Edits to a minibinder against an Escherichia coli usher protein

Target, from the E. coli fimbria/pilus outer membrane usher protein: GKNSLNRLIRCVCGKKIGPDPRNFNQRVSLGRNDLLIRTFLSSGLVVWPGGINITNQLSDTFAILDAPGLEGAHINGQKYNRTNSKGQVVYDLIIPHRENHLVLDIANSESETELQGNRQIIAPYRGAVSYVQFTTDQRKPWYIQALRPDGSPLTFGYDVLDLQENNIGVVGQGSRLFIRVDEIPTGIKVALNDEQNLFCTITFQHVIDENKTYICQ

Starting minibinder, 71 residues: GEETEMIIFILEWMTYAVEEYGNDPRDTIKDVREQVHSPRLDRILDELERAARRGPNAFIRRARRIIRRLR

Computed backbone of the complex, before any changes:
């Protein structure tokens, strides 16, 4: 089949390049990360050091949404316009000079990445290229069954900390700990009281075994 | 034509991303394959993937050679 050619618009330092769309190139400065945009006959192609995005129709006013690591999210209910493997998507139905609500929907996403706020609002002028970042948590989720030394369950809703006392999770139903970490820690601490100033500790020997019931001492 | 210009633009971006920002050439190839579906570009990307296995400098040299041939 015939390949879809991307429409590219290049904007130099945030300024529009002339009125002729066929020769229109854009570079949009994001600090040290520039967006390079070039319009082809039937498509748009947007590039920067963080990625490359294609769109079937590209207006002079559009947004690049970046939800790091959140693959497969839908933007504003669009069935086939989804964030790519890096969490990036182009949205080109921006209404210039008006509030545009940009909503990411993860219902059909298989990603383990957590989306921490699914709505952003922008009101760009005509010809603006907006870069809109959503906050995500890409740390790997772990589910750990744990009990107190007497065999009783840990308290639902209490904090789970790493050994540096950063909050990494929470005690869930059934005394199952929900945590997110970049690397398997040597140990974790689980709060034991309402004031959350008493803790027990679980240590790990290089792995987390999700089939094991740990004793928090 | 227009496809050739698109391919050149993509190759220039890939070279820039690797050389100036230190991106992994294999990652840039993966990004392009995901977004742009062109049999001609895919063959070029296969060639670049082989160069990328030898390192970023080999990738850059090969990409620049291909750009020169296309112009």
């Amino acid at each position: 089949g015939k390949n879809s050619l991307n429409r590219l618009i290049r904007c130099v330092c945030g300024k529009k390049i002339g009125p002729d769309p066929r020769n229109f190139n854009q570079r949009v400065s994001l600090g040290r990360n520039d967006l390079l945009i070039r319009t082809f006959l039937s498509s748009g192609l947007v590039v920067w050091p963080g990625g490359i995005n294609i769109t079937n129709q590209l207006s002079d006013t559009f947004a690049i949404l970046d939800a790091p690591g959140l693959e497969g999210a839908h933007i504003n209910g669009q069935k086939y316009n989804r964030t790519n493997s890096k969490g990036q998507v182009v949205y080109d139905l921006i209404i210039p000079h008006r509030e545009n609500h940009l909503v990411l929907d993860i219902a059909n996403s298989e990603s383990e990445t957590e989306l921490q706020g699914n709505r952003q609002i922008i009101a760009p002028y005509r010809g603006a290229v907006s870069y809109v970042q959503f906050t995500t948590d890409q740390r790997k989720p772990w589910y750990i069954q744990a009990l107190r030394p007497d065999g009783s369950p840990l308290t639902f809703g209490y904090d789970v900390l790493d050994l540096q006392e950063n909050n990494i999770g929470v005690v869930g139903q059934g005394s199952r700990l929900f945590i997110r970490v970049d690397e398997i820690p040597t140990g974790i601490k689980v709060a034991l009281n309402d004031e959350q100033n008493l803790f027990c500790t679980i240590t790990f020997q290089h792995v987390i075994d999700e089939n094991k019931t740990y004793i928090c001492q | 034509g227009e496809e050739t210009e698109m391919i050149i633009f993509i190759l220039e971006w890939m070279t820039y991303a690797v050389e100036e920002y230190g991106n992994d050439p294999r990652d840039t190839i993966k990004d392009v394959r995901e977004q742009v579906h062109s049999p001609r570009l895919d063959r070029i990307l296969d060639e670049l993937e082989r160069a990328a296995r030898r390192g970023p400098n080999a990738f850059i040299r090969r990409a620049r050679r291909i750009i020169r041939r296309l112009r």

The site consists mostly of target strands and their adjoining loops. At the start, binder helix 1 lies across a largely hydrophobic surface that includes target F40, L45, V47 and P49, while helix 2 meets target I52 to I54 and the loop carrying S85 and K86. All structures and outcomes here come from computational prediction, and none has been measured.

The first mutant changes binder F to N at position 9, T to I at position 15 and Y to F at position 21. It is predicted to boost binding greatly and becomes the incumbent, the design on which further edits are made. The binder adopts a different pose. F9 lay against target R38, L45 and V47, whereas N9 only grazes target N33. Position 15 has no lasting contact either way, and position 21 extends its packing from target P49 to V47 and W48 as well. No single edit can be credited.

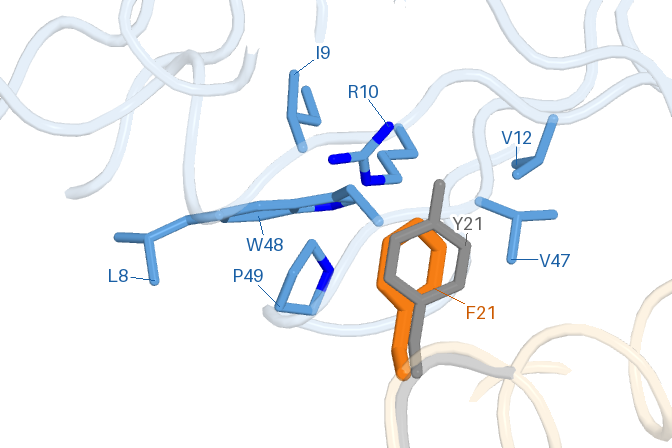
Y to F at position 21 near target V47, W48 and P49, with the old binder laid onto the new pose, the old side chain gray, the new one orange and target residues blue. In every panel, a dashed line is a polar contact in that particular model; the text goes by what most predictions agree on, which may be fewer bonds.

Changing W to G at position 13, in helix 1, is predicted to boost binding, and this mutant becomes the incumbent. The tryptophan rested on target V12, C13, L45 and V47, while glycine just brushes V47 and I52. The pose shifts: binder I10 gains target I54, binder M14 and V32 gain target I52, and binder N23 loses its hold on target W48 and P49. Removing the large ring plausibly lets both helices settle against the two isoleucines.

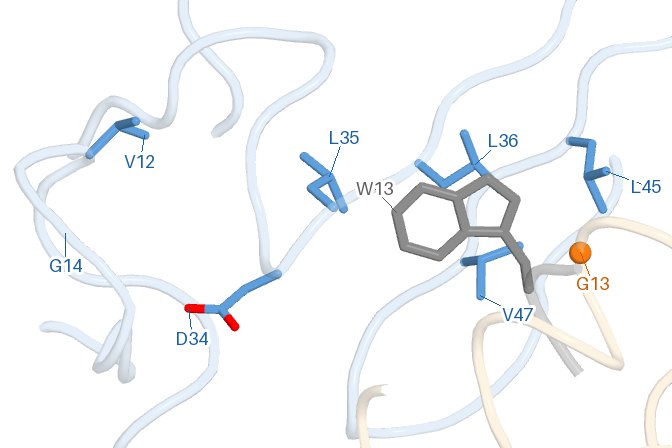
W to G at position 13, with target V12, L36, L45 and V47.

E to R at position 34, in helix 2, is predicted to diminish binding. Glutamate hydrogen-bonded to the backbone and side chain of target S85, and arginine instead forms a salt bridge with target E71. Binder D31 also loses its bonds to target I52 and K86. The new ion pair and some added packing elsewhere apparently fail to repay those polar losses.

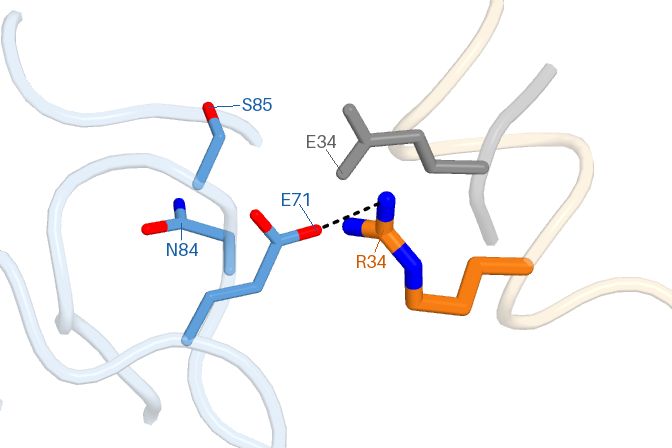
E to R at position 34, with target E71, N84 and S85.

Together, E to R at position 5, N to F at position 9 and T to H at position 28 leave predicted binding about the same, so the incumbent stays. Binder R5 and F9 only skim the target, and H28 leans on target I52 as threonine did. The pose shifts, and binder V32 and V36 lose their packing at no evident net cost.

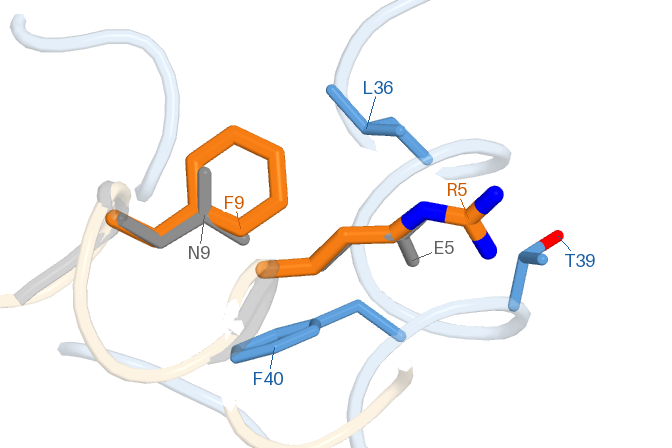
N to F at position 9 and E to R at position 5 near target L36, T39 and F40, with the old binder laid onto the new pose.

The next mutant combines G to T at position 13, F to K at position 21 and V to Y at position 36, and is predicted to diminish binding sharply. It cannot be placed reliably, so there are no new contacts to read. Threonine might crowd target V47 and I52, lysine might suit the hydrophobic patch at target V47 to P49 poorly, or tyrosine might be too bulky against target I54. These possibilities cannot be separated.

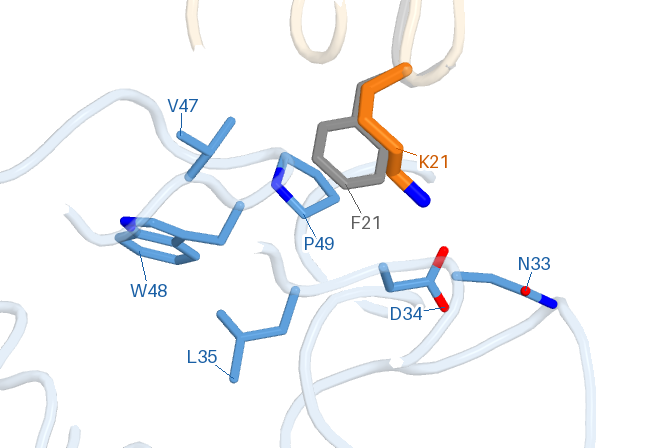
F to K at position 21 near target V47, W48 and P49, with the mutant laid onto the incumbent's pose.

Q to E at position 35, in helix 2, makes little difference to predicted binding. Both residues pack against target N53 and I54 and hydrogen-bond to the I54 backbone. Glutamate, lacking the amide's donor group, loses the bond to the target I52 backbone but gains one to target N84, which looks like an even trade.

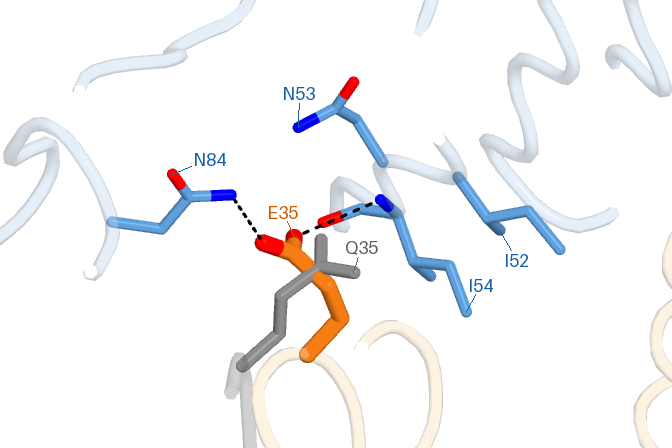
Q to E at position 35, with target I52, N53, I54 and N84.

With E to A at position 5, N to K at position 23 and E to V at position 34, the mutant is predicted to diminish binding. Position 5 remains marginal. In the binder loop, N23 lightly touched target W48, P49 and G51, while K23 brings a positive charge near target K86. V34 loses the hydrogen bonds to target S85. Repulsion and the lost bonds could each contribute.

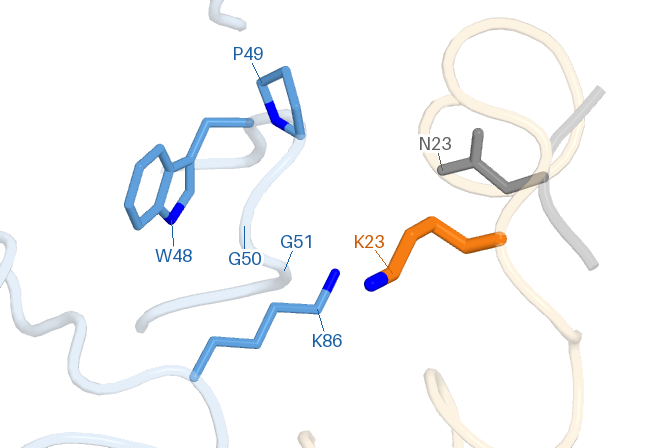
N to K at position 23, with target W48, P49, G51 and K86.

Combining Y to M at position 16, A to L at position 17 and E to K at position 34 is predicted to diminish binding. The two helix 1 positions go from glancing contact to real packing, M16 on target L36, R38 and V47, and L17 on target V47, G51 and I52. However, K34 gives up target S85, binder M14 and D31 lose contacts with target I52, and binder F21 loses target V47. The added packing seems not to make up for these losses.

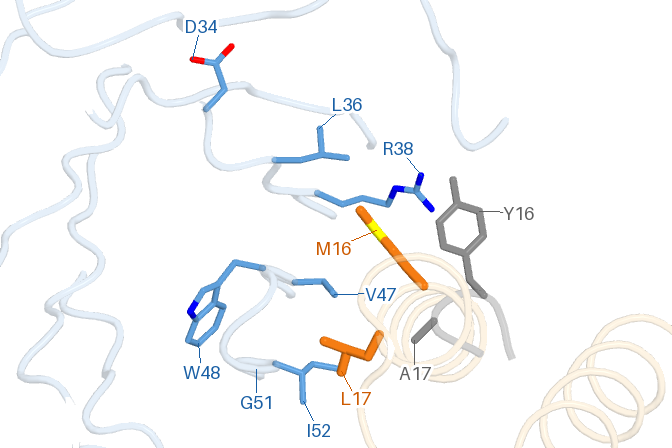
Y to M at position 16 and A to L at position 17, with target L36, R38, V47 and I52.

F to H at position 21, T to A at position 28 and E to F at position 34 leave predicted binding roughly level. H21 keeps target W48 and P49 and hydrogen-bonds to the target L36 backbone, while A28 nearly lets go of target I52. F34 exchanges the bonds to target S85 for packing on target R82, T83 and N84. Binder Q35 loses its bonds to the target backbone, but binder Y16, A17 and D31 gain packing, so gains and losses may cancel.

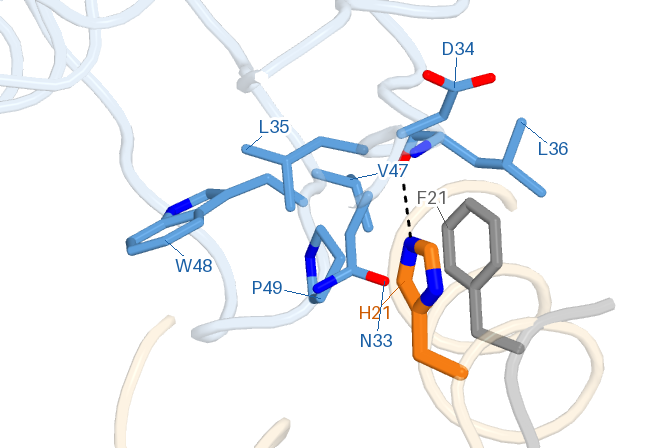
F to H at position 21, with target L36, W48 and P49.

A mutant carrying M to R at position 6, N to P at position 9 and Y to F at position 16 is predicted to bind much like the incumbent. Position 6 stays at the fringe, near target S43. P9 now rests on target F40, and F16 on target L36 and R38, where both positions had only light contact. This extra helix 1 packing brings no apparent net benefit.

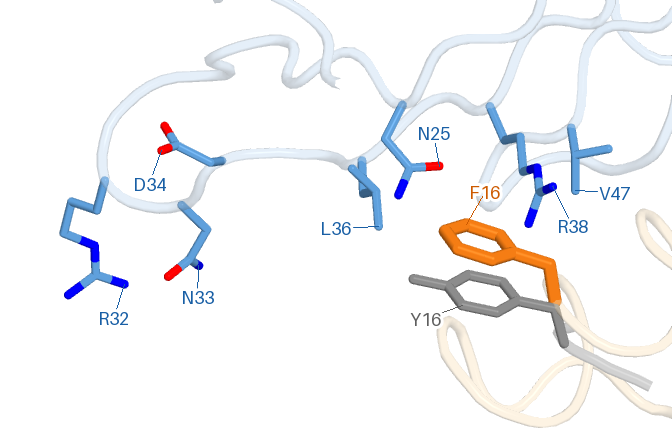
Y to F at position 16, with target L36, R38 and V47.

E to D at position 2, F to L at position 21 and V to L at position 36 are together about neutral for predicted binding. Position 2 stays off the target. L21 covers target V47, W48 and P49 as phenylalanine did and adds target L36, while the leucine in the binder's loop keeps target I54. Both sites appear to accept a similar hydrophobic side chain.

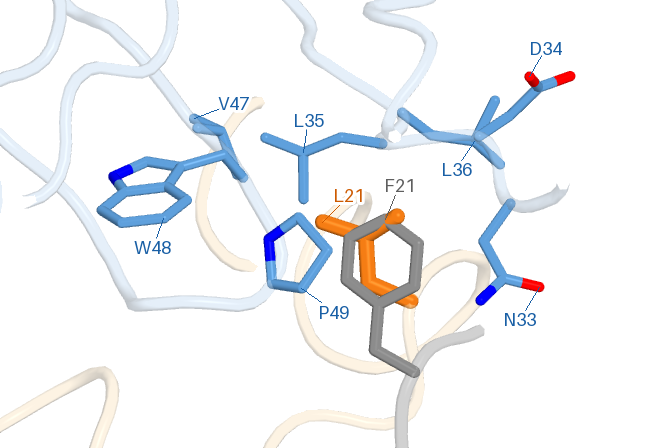
F to L at position 21, with target L36, V47, W48 and P49.

On its own, E to R at position 5 leaves predicted binding essentially unchanged. The pose shifts, but neither side chain holds a target contact, which probably explains why reversing the charge matters so little.

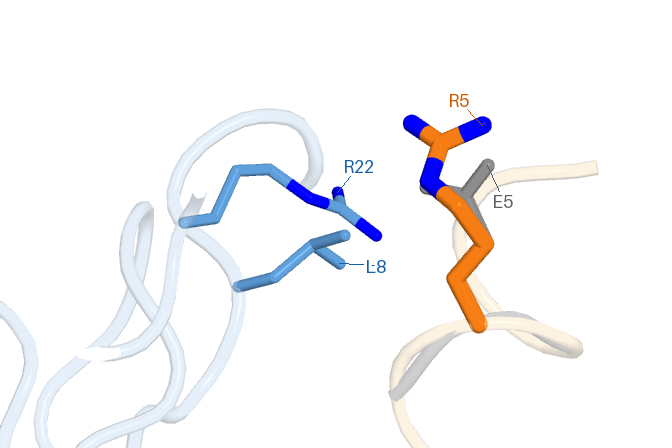
E to R at position 5 with target L8 and R22, the old binder laid onto the new pose.

I to A at position 10, in helix 1, has little predicted effect on binding. Alanine gives up the packing on target I54 and only grazes target L45. Binder E5 gains a hydrogen bond to target S42 and binder Y16 settles on target V47, perhaps compensating.

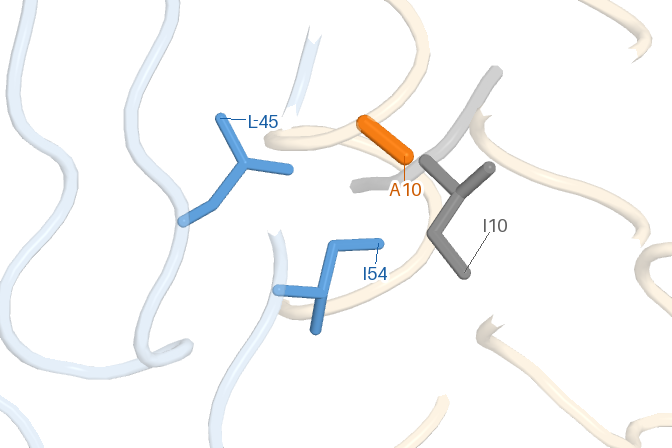
I to A at position 10, with target L45 and I54.

After E to Y at position 12, in helix 1, predicted binding is about the same. The salt bridge to target R38 disappears, tyrosine finds no lasting partner, and binder V36 leaves target I54 as the pose shifts. That bridge seems dispensable, as surface ion pairs often are.

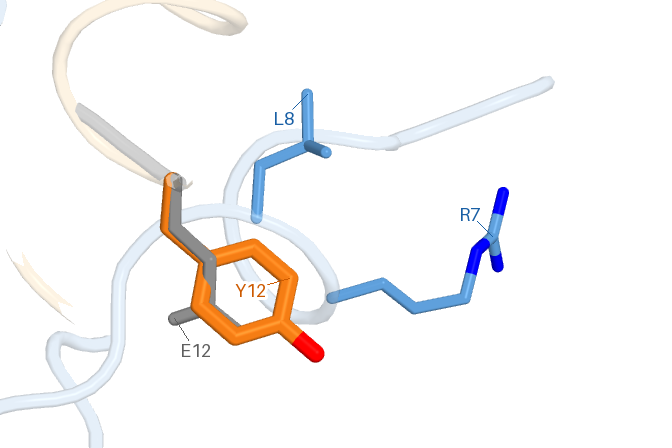
E to Y at position 12 with target R7 and L8, the old binder laid onto the new pose.

F to Y at position 21 restores the starting residue and leaves predicted binding level. Tyrosine keeps the packing on target V47, W48 and P49, adds L36, and hydrogen-bonds to the backbone of L36 and V47. The contacts do not explain why this brings no gain. The result also cautions against crediting F21 alone for the first mutant's improvement.

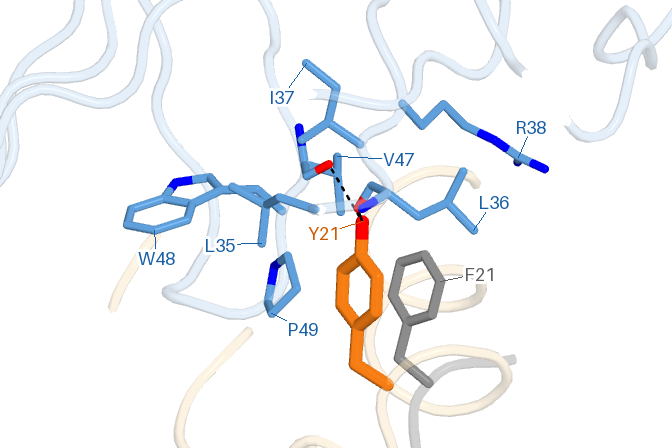
F to Y at position 21, with target L36, V47, W48 and P49.

The combination of G to I at position 13, F to H at position 21 and E to H at position 34 is predicted to diminish binding greatly. No dependable pose emerges. H21 was tolerated in an earlier combination, which points toward position 13 or 34. Both mutants with a beta-branched residue at 13 lose their pose, whereas the larger tryptophan allowed one, so branching near the helix backbone may be the trouble. Neither mutant isolates that edit.

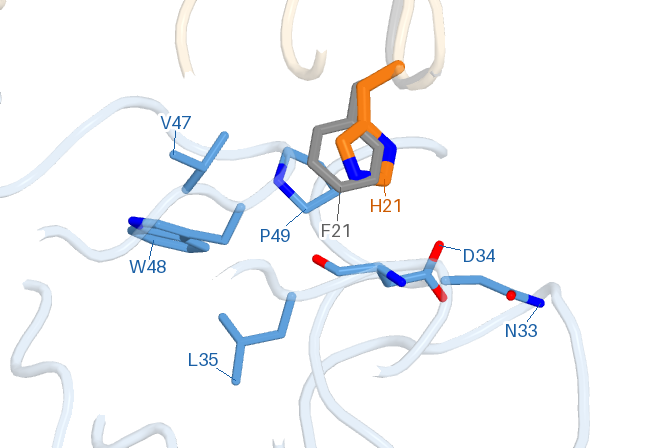
F to H at position 21 near target V47, W48 and P49, with the mutant laid onto the incumbent's pose.

K to H at position 30, in helix 2, is predicted to leave binding about where it was. Either residue only brushes target S85, consistent with a position on the rim of the interface.

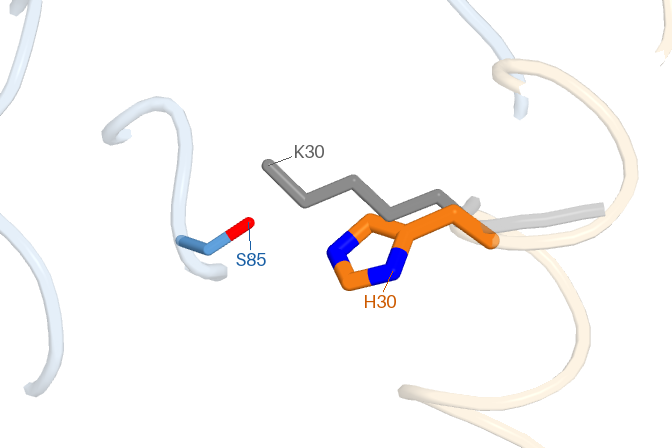
K to H at position 30, with target S85.

The best design overall is the second mutant, which carries F to N at position 9, W to G at position 13, T to I at position 15 and Y to F at position 21. Its interface is modelled with confidence, and it is predicted to bind far better than the start.

Final sequence: GEETEMIINILEGMIYAVEEFGNDPRDTIKDVREQVHSPRLDRILDELERAARRGPNAFIRRARRIIRRLR

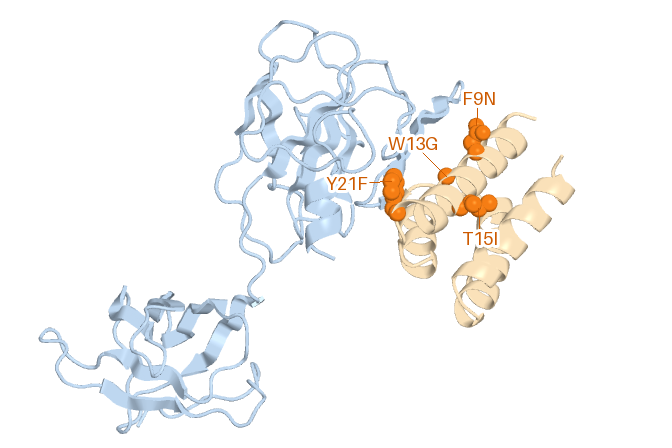
The whole final complex, with the target pale blue, the binder pale orange and side chains that differ from the start as orange spheres.

The predictions favor a binder that covers target I52 and I54 with mostly nonpolar side chains: binder M14, T28 and V32 on the former, and I10 and V36 on the latter, though I10 can be trimmed. Glycine is the best residue tried at binder position 13. Position 21 suits a ring or leucine against target V47 to P49.

On helix 2, the predictions favor keeping the polar group of D31, E34 and Q35, which bonds to the target's I52 and I54 backbone and its S85 and K86 loop. Glutamate also serves at 35. At 34, only phenylalanine, with new packing and accompanying edits, replaces glutamate without a predicted loss. Binder positions 2, 5, 6, 12 and 30 tolerate change, with no gain seen. Arginine at 34 and tryptophan at 13 are best avoided. On the weaker evidence of combined edits, so are threonine or isoleucine at 13, lysine at 21 or 23, and valine, lysine or histidine at 34.